# Swaps in an antibody Fv against TfoX

The binder covered a largely helical surface of competence protein TfoX from Bacilli, where charged and polar side chains lay beside nonpolar patches and exposed loop backbone.

Target: MKISDMKNLGAINEEKLNSVGIKSAEELQSIGTEKAYLLVKDLVDDEACLHFLYALEGAIQDIPKKDLTDQQRTELRKLYQRAK

Starting Fv: VH: EVQLQQSGPELVQPGASVKISCKTSGYTYTSPYIHWVKQSHGKSLEWIGGIIPTTGRTSYKQSFKDKATLTVDKSSSTAYMELNSLTSEDSAVYYCATNGFLYWGQGTLVTVSA VL: DILLTQSPAILSVSPGERVSFSCRASQSVDTNLHWFQQRINGSPRLLIEYASRSESGIPSRFSGSGSGTDFTLTINSVESEDIADYYCQQSRNFPYTFGSGTKLEIK

Predicted complex (target, then binder):
Amino acid sequence: MKISDMKNLGAINEEKLNSVGIKSAEELQSIGTEKAYLLVKDLVDDEACLHFLYALEGAIQDIPKKDLTDQQRTELRKLYQRAK
Amino acid sequence: EVQLQQSGPELVQPGASVKISCKTSGYTYTSPYIHWVKQSHGKSLEWIGGIIPTTGRTSYKQSFKDKATLTVDKSSSTAYMELNSLTSEDSAVYYCATNGFLYWGQGTLVTVSA
Amino acid sequence: DILLTQSPAILSVSPGERVSFSCRASQSVDTNLHWFQQRINGSPRLLIEYASRSESGIPSRFSGSGSGTDFTLTINSVESEDIADYYCQQSRNFPYTFGSGTKLEIK
Repeated sequence: MKISDMKNLGAINEEKLNSVGIKSAEELQSIGTEKAYLLVKDLVDDEACLHFLYALEGAIQDIPKKDLTDQQRTELRKLYQRAK
Repeated sequence: EVQLQQSGPELVQPGASVKISCKTSGYTYTSPYIHWVKQSHGKSLEWIGGIIPTTGRTSYKQSFKDKATLTVDKSSSTAYMELNSLTSEDSAVYYCATNGFLYWGQGTLVTVSA
Repeated sequence: DILLTQSPAILSVSPGERVSFSCRASQSVDTNLHWFQQRINGSPRLLIEYASRSESGIPSRFSGSGSGTDFTLTINSVESEDIADYYCQQSRNFPYTFGSGTKLEIK
């Protein structure tokens, strides 16, 4: 399945993920949000934002990013701050 | 930090079933696949399949589709693999792994007696 | 299924030598090729992901290269603790597949 067929992720996000070797929805689901975010941030987009983290996690769970729980958002914010 | 703790070794008779557990800890906010891998003695690793803990959605290698059943119990953060109709060819060490095979369980030895 | 062929089956080298492990895929896996170490009685350990990216905590003597169908894992200067089996694995297509492995022996 293509990444751009997932929720929350469009062609621009797909291009960034593809450029670091994450070329399918299945591979993104395998490696998880944290690794995918760090690969993109470290290799392609040093300015990767918190909304990208929300988009990734929502995509892996197959939900809109707005439906993430407050606890999930809090943990993703902690990851974002650690990665700065 | 993710840790995967698997259930202990199993000695079983041909034709029986076995259910192996994989309990995750330290895993609070992401939902990557829990993968299952077979390693027969002296042989390479073989991917069996995977399950997404939050959705229960599964993927299987075709050769394991009728052999293995993957499930998860969210309340205990435990994934399970059941192997049915055991033969001596099923004797192996079975691993669970997650985060793109970054974290691995310690392995569960299954021995199917002759 | 994508077949991964590792060669040779056994490498026997002295401490301090440079050693290379070969992995060849039956079709292109782009850069979606990963390397694992497995010591006796141990679980596999991810060394290199996406052909060339070392995991955190992996000694710098380990490096990976390649793309498409031909991949190499290199240990610059082999140490006795490197005695293990080494596997490649592809994540380009389901089912995920592993190579047959290469055993490293230290003499």

All structures and binding effects here were model predictions, and experiments might show otherwise. Numbering runs sequentially along each chain. Binder residues carry VH or VL; unmarked residues belong to the target.

## Trial 1: VL arginine 53 to lysine, VL arginine 92 to aspartate

VL Arg53 in CDR-L2 rested against Leu39 and Leu43, while VL Arg92 in CDR-L3 grazed Lys23. This pair greatly worsened predicted binding. No reliable complex emerged, leaving the cause unclear, and the starting design remained the running best.

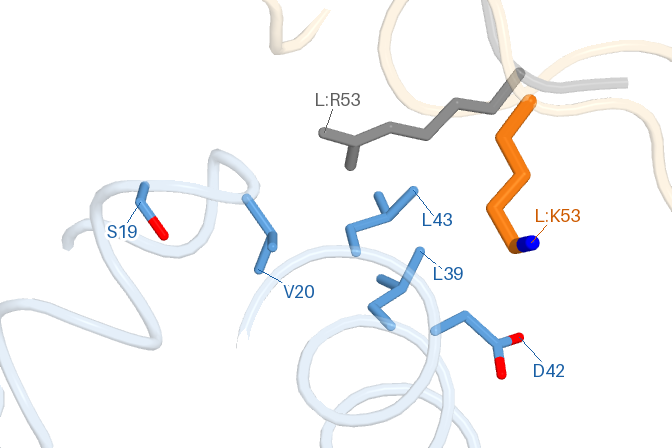
VL arginine 53 to lysine near Leu39 and Leu43, with the old side chain gray, the new orange and target residues blue. Throughout, dashed lines are the polar contacts of just the one model drawn; the discussion ignores those that don't recur across predictions.

## Trial 2: VH threonine 55 to serine

VH Thr55 in CDR-H2 leaned on Gln61. Under this swap, computed affinity hardly moved, and threonine stayed. Serine, a methyl group smaller, lost the contact, suggesting that it contributed little.

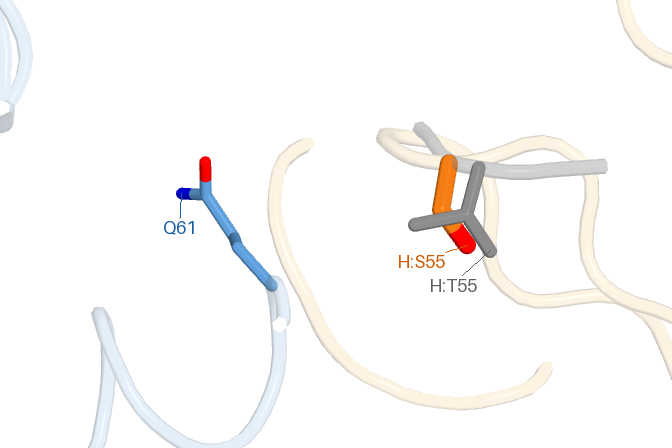
VH threonine 55 to serine near Gln61.

## Trial 3: VH threonine 55 to asparagine, VL tyrosine 50 to tryptophan

VH Thr55 touched Gln61; VL Tyr50 in CDR-L2 lay against Gly21 and Leu39 and hydrogen-bonded to Glu27. With these swaps, modelled association improved, and both were kept.

Asparagine hydrogen-bonded to the Gln61 backbone. Tryptophan bonded to the Gly21 backbone and reached Ile22 and Ile31. Elsewhere, VH Tyr29 switched its hydrogen bond from Glu34 to Arg82. The broader ring probably suited the nonpolar patch, although neither swap was tested alone.

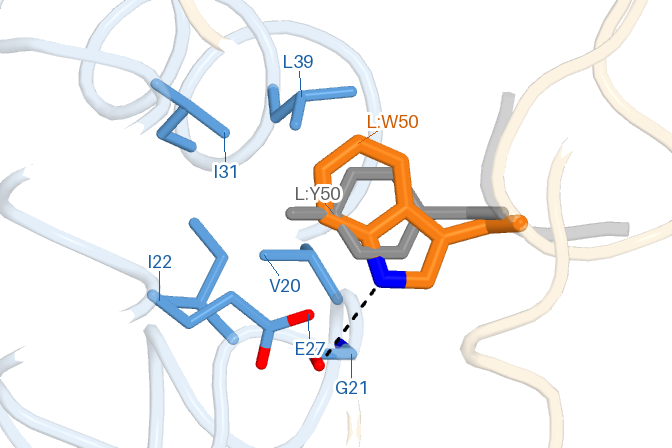
VL tyrosine 50 to tryptophan near Gly21, Ile31 and Leu39.

## Trial 4: VL tyrosine 96 to phenylalanine

VL Tyr96 in CDR-L3 hydrogen-bonded to the Glu26 backbone. Predicted affinity improved over the running best, and the swap was kept. Phenylalanine settled against Glu26 and Ser30. Burying a hydroxyl means stripping away its water, a cost the old bond may not have repaid.

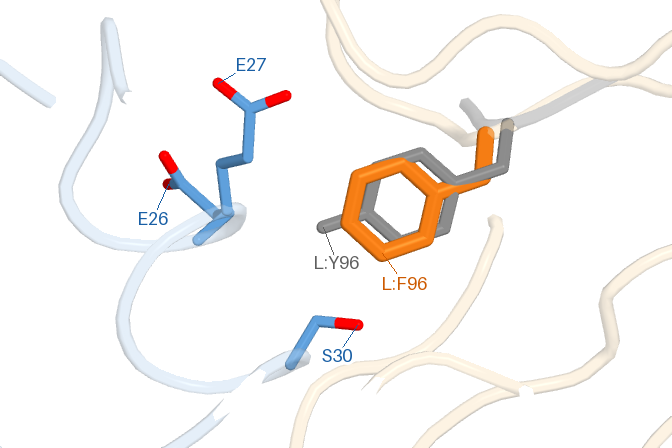
VL tyrosine 96 to phenylalanine near Glu26 and Ser30.

## Trial 5: VH tyrosine 33 to arginine, VL asparagine 32 to glycine, VL arginine 92 to lysine, VL phenylalanine 96 to glutamate

VH Tyr33 in CDR-H1 engaged Gln29 and Ser30, and VL Asn32 in CDR-L1 hydrogen-bonded to Gly21 and Glu27. VL Arg92 touched Lys23; VL Phe96 covered Glu26 and Ser30.

The variant was predicted to bind far less strongly and was discarded. It had no trustworthy placement, but a carboxylate near Glu26 could have been repelled.

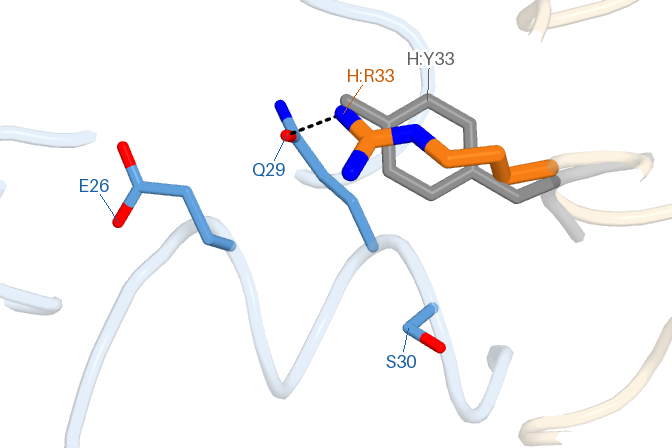
VH tyrosine 33 to arginine near Gln29 and Ser30.

## Trial 6: VH threonine 28 to valine, VH asparagine 99 to tyrosine, VL aspartate 30 to valine, VL phenylalanine 96 to methionine

VH Thr28 grazed Glu75, and VH Asn99 in CDR-H3 brushed Ser30 and Ile31. VL Asp30 formed a salt bridge with Lys23; VL Phe96 covered Glu26 and Ser30.

The computed verdict was detrimental, and nothing was kept. Tyrosine gained a hydrogen bond to Glu34, but the salt bridge vanished and methionine scarcely reached Ser30. Those losses probably outweighed the gain.

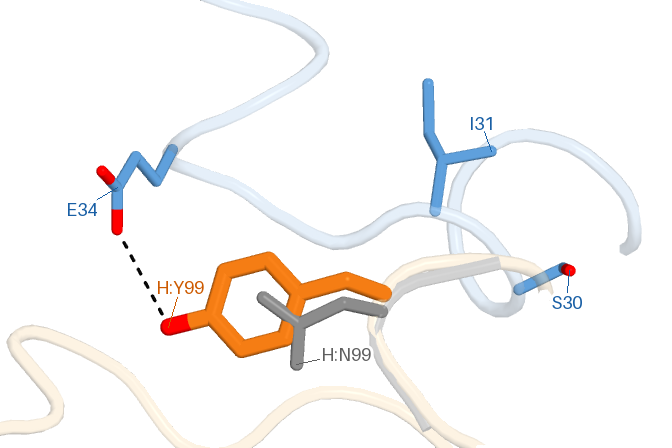
VH asparagine 99 to tyrosine near Ser30 and Glu34.

## Trial 7: VH glycine 100 to histidine, VL tryptophan 50 to tyrosine, VL glutamate 55 to valine, VL serine 91 to tyrosine

VH Gly100 bonded backbone to backbone with Ser30, and VL Trp50 covered the Ile31 patch. VL Glu55 paired with Lys35; VL Ser91 hydrogen-bonded to Glu27.

This set sharply worsened predicted binding and was dropped. No dependable structure resulted; perhaps rings could not fit where glycine and serine had.

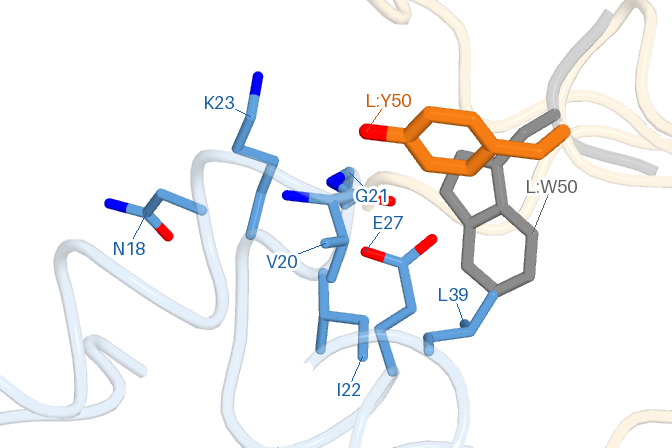
VL tryptophan 50 to tyrosine near Gly21 and Glu27, overlaid on the earlier pose.

## Trial 8: VH tyrosine 27 to tryptophan, VH threonine 30 to asparagine, VH phenylalanine 101 to tyrosine, VL aspartate 30 to glutamate

VH Tyr27 had no lasting contact, VH Thr30 touched Thr33 and Glu57, VH Phe101 grazed Ser30, and VL Asp30 paired with Lys23. Under these swaps, computed affinity moved downward, so none survived.

Glutamate preserved the salt bridge and asparagine reached Gln72 and Leu76. However, VH Tyr29 left Lys78 and VL Phe96 shifted from Ser30 to Glu27, possibly reflecting a poorer fit.

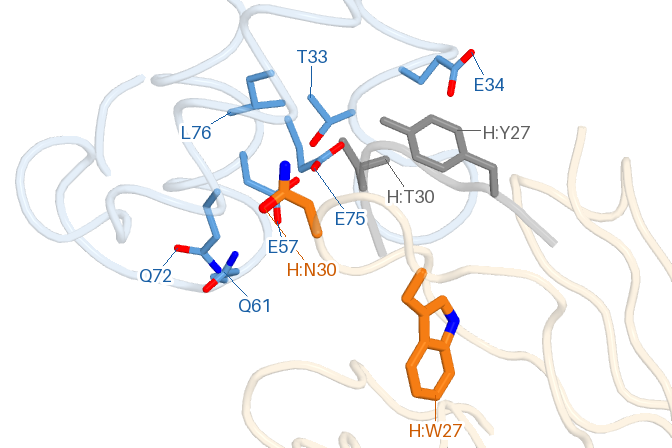
VH threonine 30 to asparagine and VH tyrosine 27 to tryptophan near Glu57 and Glu75.

## Trial 9: VH tyrosine 29 to tryptophan, VL serine 91 to asparagine

VH Tyr29 in CDR-H1 nestled among Glu34, Glu75, Lys78 and Leu79, hydrogen-bonding to Arg82. VL Ser91 in CDR-L3 bonded to Glu27. With these swaps, modelled association deteriorated severely, and both were rejected.

Both hydrogen bonds disappeared, and tryptophan touched only Glu75 and Leu76. Either replacement may have been too large for its site.

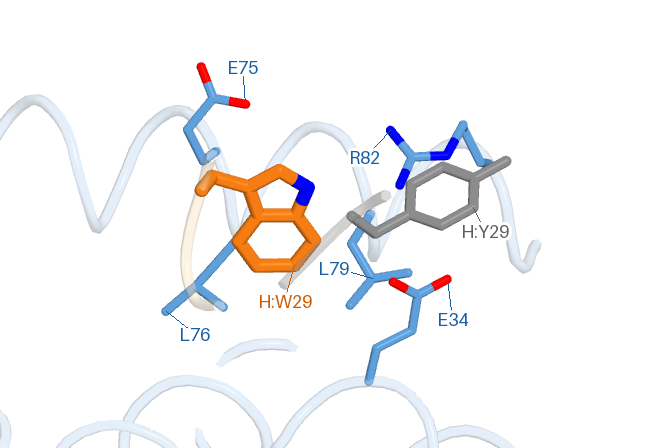
VH tyrosine 29 to tryptophan near Glu75 and Leu76, with the old binder overlaid on the new pose.

## Trial 10: VH threonine 54 to serine, VH asparagine 55 to isoleucine, VH arginine 57 to glutamine, VL serine 91 to glutamine

In CDR-H2, VH Thr54 and VH Asn55 held Gln61, while VH Arg57 paired with Asp62. VL Ser91 bonded to Glu27.

Predicted affinity fell far below the running best, which stood. No credible complex formed, though isoleucine lacks a hydrogen-bonding side chain and glutamine cannot replace arginine's charge.

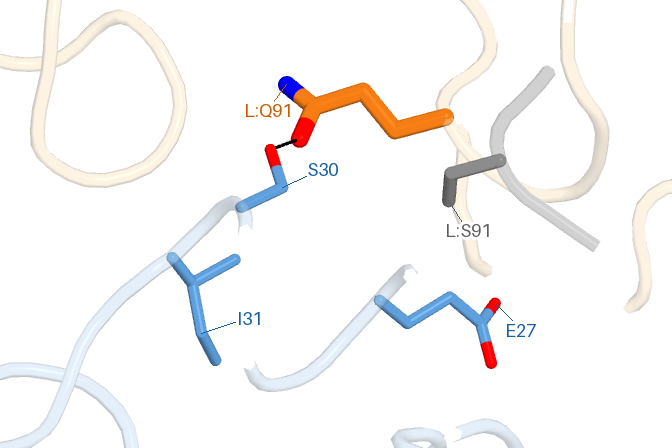
VL serine 91 to glutamine near Glu27.

## Trial 11: VH isoleucine 52 to leucine, VH asparagine 99 to leucine, VL valine 29 to isoleucine, VL glutamate 55 to valine

VH Ile52 in CDR-H2 touched Gln29 and Ile60, and VH Asn99 brushed Ser30 and Ile31. VL Val29 had no stable contact; VL Glu55 paired with Lys35. The variant was predicted to bind more strongly and became the running best.

VH Leu52 lay against Ile60 and Gln61, VH Leu99 touched only lightly, and neither new VL residue engaged the target. The VL Glu55 salt bridge was lost, but VL Trp50 gained contact with Lys35 and a hydrogen bond to Glu27. Better packing may have compensated, with no single swap demonstrably responsible.

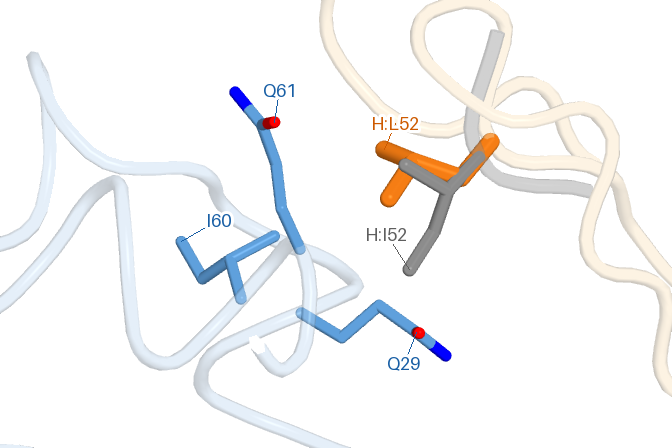
VH isoleucine 52 to leucine near Ile60 and Gln61.

## Trial 12: VH tyrosine 27 to lysine, VL asparagine 32 to isoleucine

VH Tyr27 lacked a steady partner; VL Asn32 hydrogen-bonded to Glu27 and the Gly21 backbone. The pair was computed to be detrimental and was dropped. Lysine formed a salt bridge with Glu75, which apparently could not offset the bonds that isoleucine gave up.

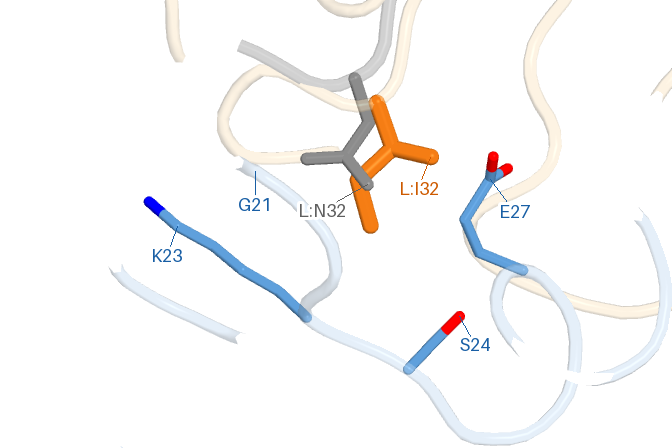
VL asparagine 32 to isoleucine near Gly21 and Glu27.

## Trial 13: VL asparagine 93 to aspartate

VL Asn93 in CDR-L3 made no persistent contact. The swap left predicted binding about the same and was not adopted. Aspartate also found no partner, probably explaining why its charge mattered little.

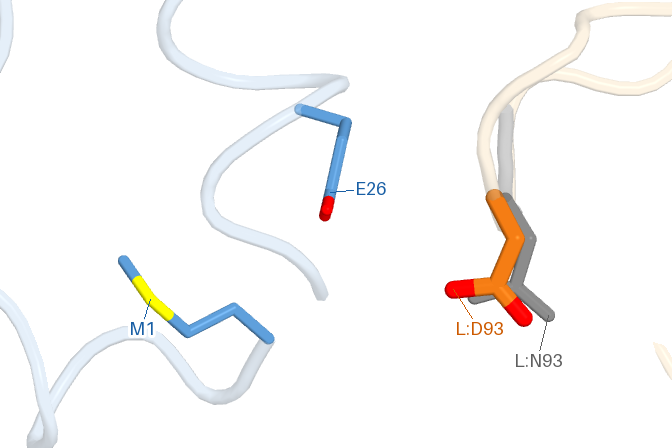
VL asparagine 93 to aspartate, with Met1 and Glu26.

## Trial 14: VH arginine 57 to glycine, VH leucine 102 to asparagine, VL asparagine 32 to aspartate, VL arginine 53 to lysine

Hydrogen bonds linked VH Arg57 to Gln29 and Ile60, VL Asn32 to Gly21 and Glu27, and VL Arg53 to Val20. VH Leu102 grazed Lys35.

Under these swaps, expected affinity plunged, and none was kept. The binding geometry was uncertain, but glycine removed a bonding side chain and aspartate may have repelled Glu27.

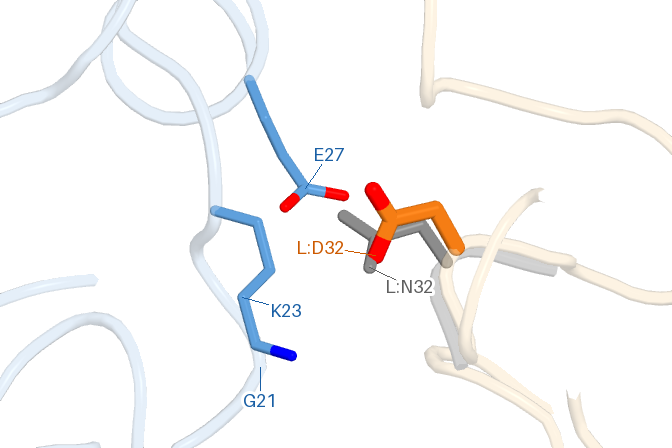
VL asparagine 32 to aspartate near Glu27, overlaid on the earlier pose.

## Trial 15: VH tyrosine 27 to glutamate, VH tyrosine 33 to asparagine, VH asparagine 55 to glutamate, VL glutamate 49 to tryptophan

VH Tyr27 was unengaged, VH Tyr33 covered Gln29 and Ser30, and VH Asn55 bonded to Gln61. Framework residue VL Glu49 paired with Lys35.

With this set, modelled association deteriorated greatly, and the running best stood. Without a reliable structure, lost ring packing and charge pairing remained only possible causes.

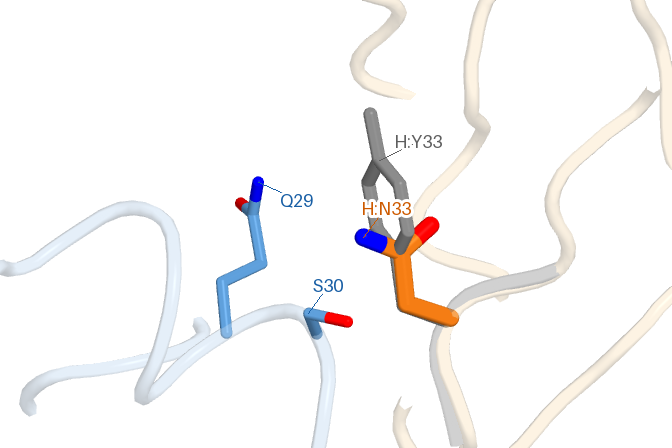
VH tyrosine 33 to asparagine near Gln29 and Ser30, overlaid on the earlier pose.

## Trial 16: VH threonine 54 to tyrosine, VH arginine 57 to tyrosine, VH leucine 99 to tyrosine, VL tryptophan 50 to methionine

VH Thr54 touched Gln61, VH Arg57 bonded to Gln29 and Ile60, and VH Leu99 skimmed Ser30. VL Trp50 spanned the patch from Gly21 to Leu39. Predicted affinity diminished greatly, and the set was rejected.

The tyrosines made glancing contact at most, while methionine touched only Gly21 and Glu27. Lost hydrogen bonds and nonpolar coverage probably both contributed.

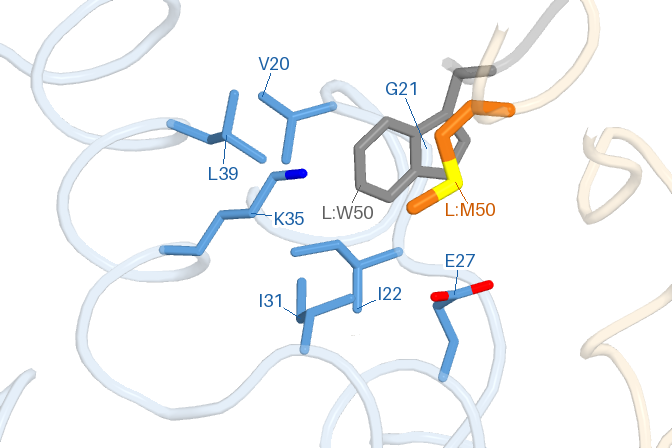
VL tryptophan 50 to methionine near Gly21, Ile31 and Leu39.

## Trial 17: VH tyrosine 27 to aspartate, VL phenylalanine 96 to histidine

VH Tyr27 had no firm contact, while VL Phe96 rested on Ser30. The variant was predicted to bind less strongly and was set aside. Aspartate stayed unengaged, histidine merely brushed Ser30, and VL Trp50 left Lys35. The smaller, more polar ring may have filled the site poorly.

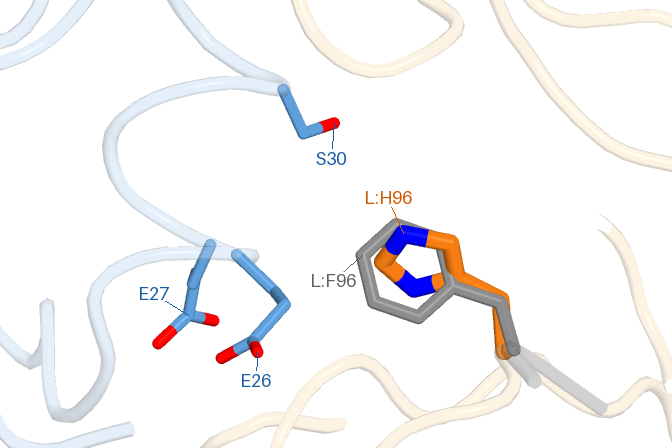
VL phenylalanine 96 to histidine near Glu26 and Ser30.

## The resulting design

The overall best came from trial 11, included the swaps of trials 3 and 4, and was predicted to bind far better than the start.

Final Fv: VH: EVQLQQSGPELVQPGASVKISCKTSGYTYTSPYIHWVKQSHGKSLEWIGGILPTNGRTSYKQSFKDKATLTVDKSSSTAYMELNSLTSEDSAVYYCATLGFLYWGQGTLVTVSA VL: DILLTQSPAILSVSPGERVSFSCRASQSIDTNLHWFQQRINGSPRLLIEWASRSVSGIPSRFSGSGSGTDFTLTINSVESEDIADYYCQQSRNFPFTFGSGTKLEIK

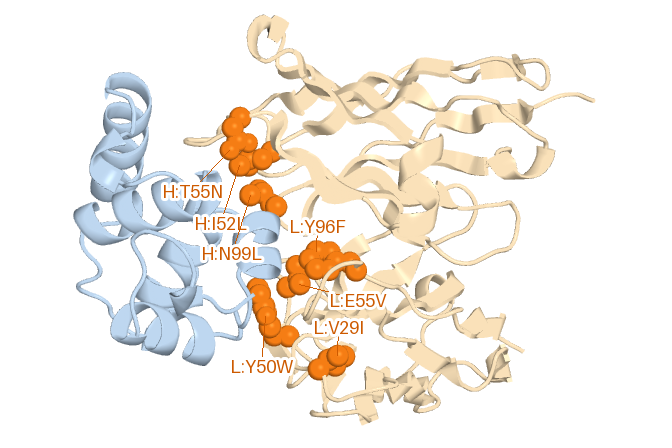
The final complex, with the target pale blue, the binder pale orange and changed side chains as orange spheres.

The predictions favored aromatic packing by VH Tyr29, VH Tyr33, VL Trp50 and VL Phe96, although only the last was tested alone. Around these, they favored compact, neutral hydrogen-bond donors facing Glu27 (VL Asn32 and VL Ser91) and acids facing Lys23 and Lys35 (VL Asp30 and VL Glu49). Near Ile60 and Gln61, they favored nonpolar VH Leu52 alongside backbone-bonding VH Asn55 and VH Arg57.

Judging from combined swaps, the changes to avoid were enlarging VL Ser91 or VH Gly100, placing acids against Glu26 or Glu27, and trading established hydrogen bonds for a peripheral salt bridge.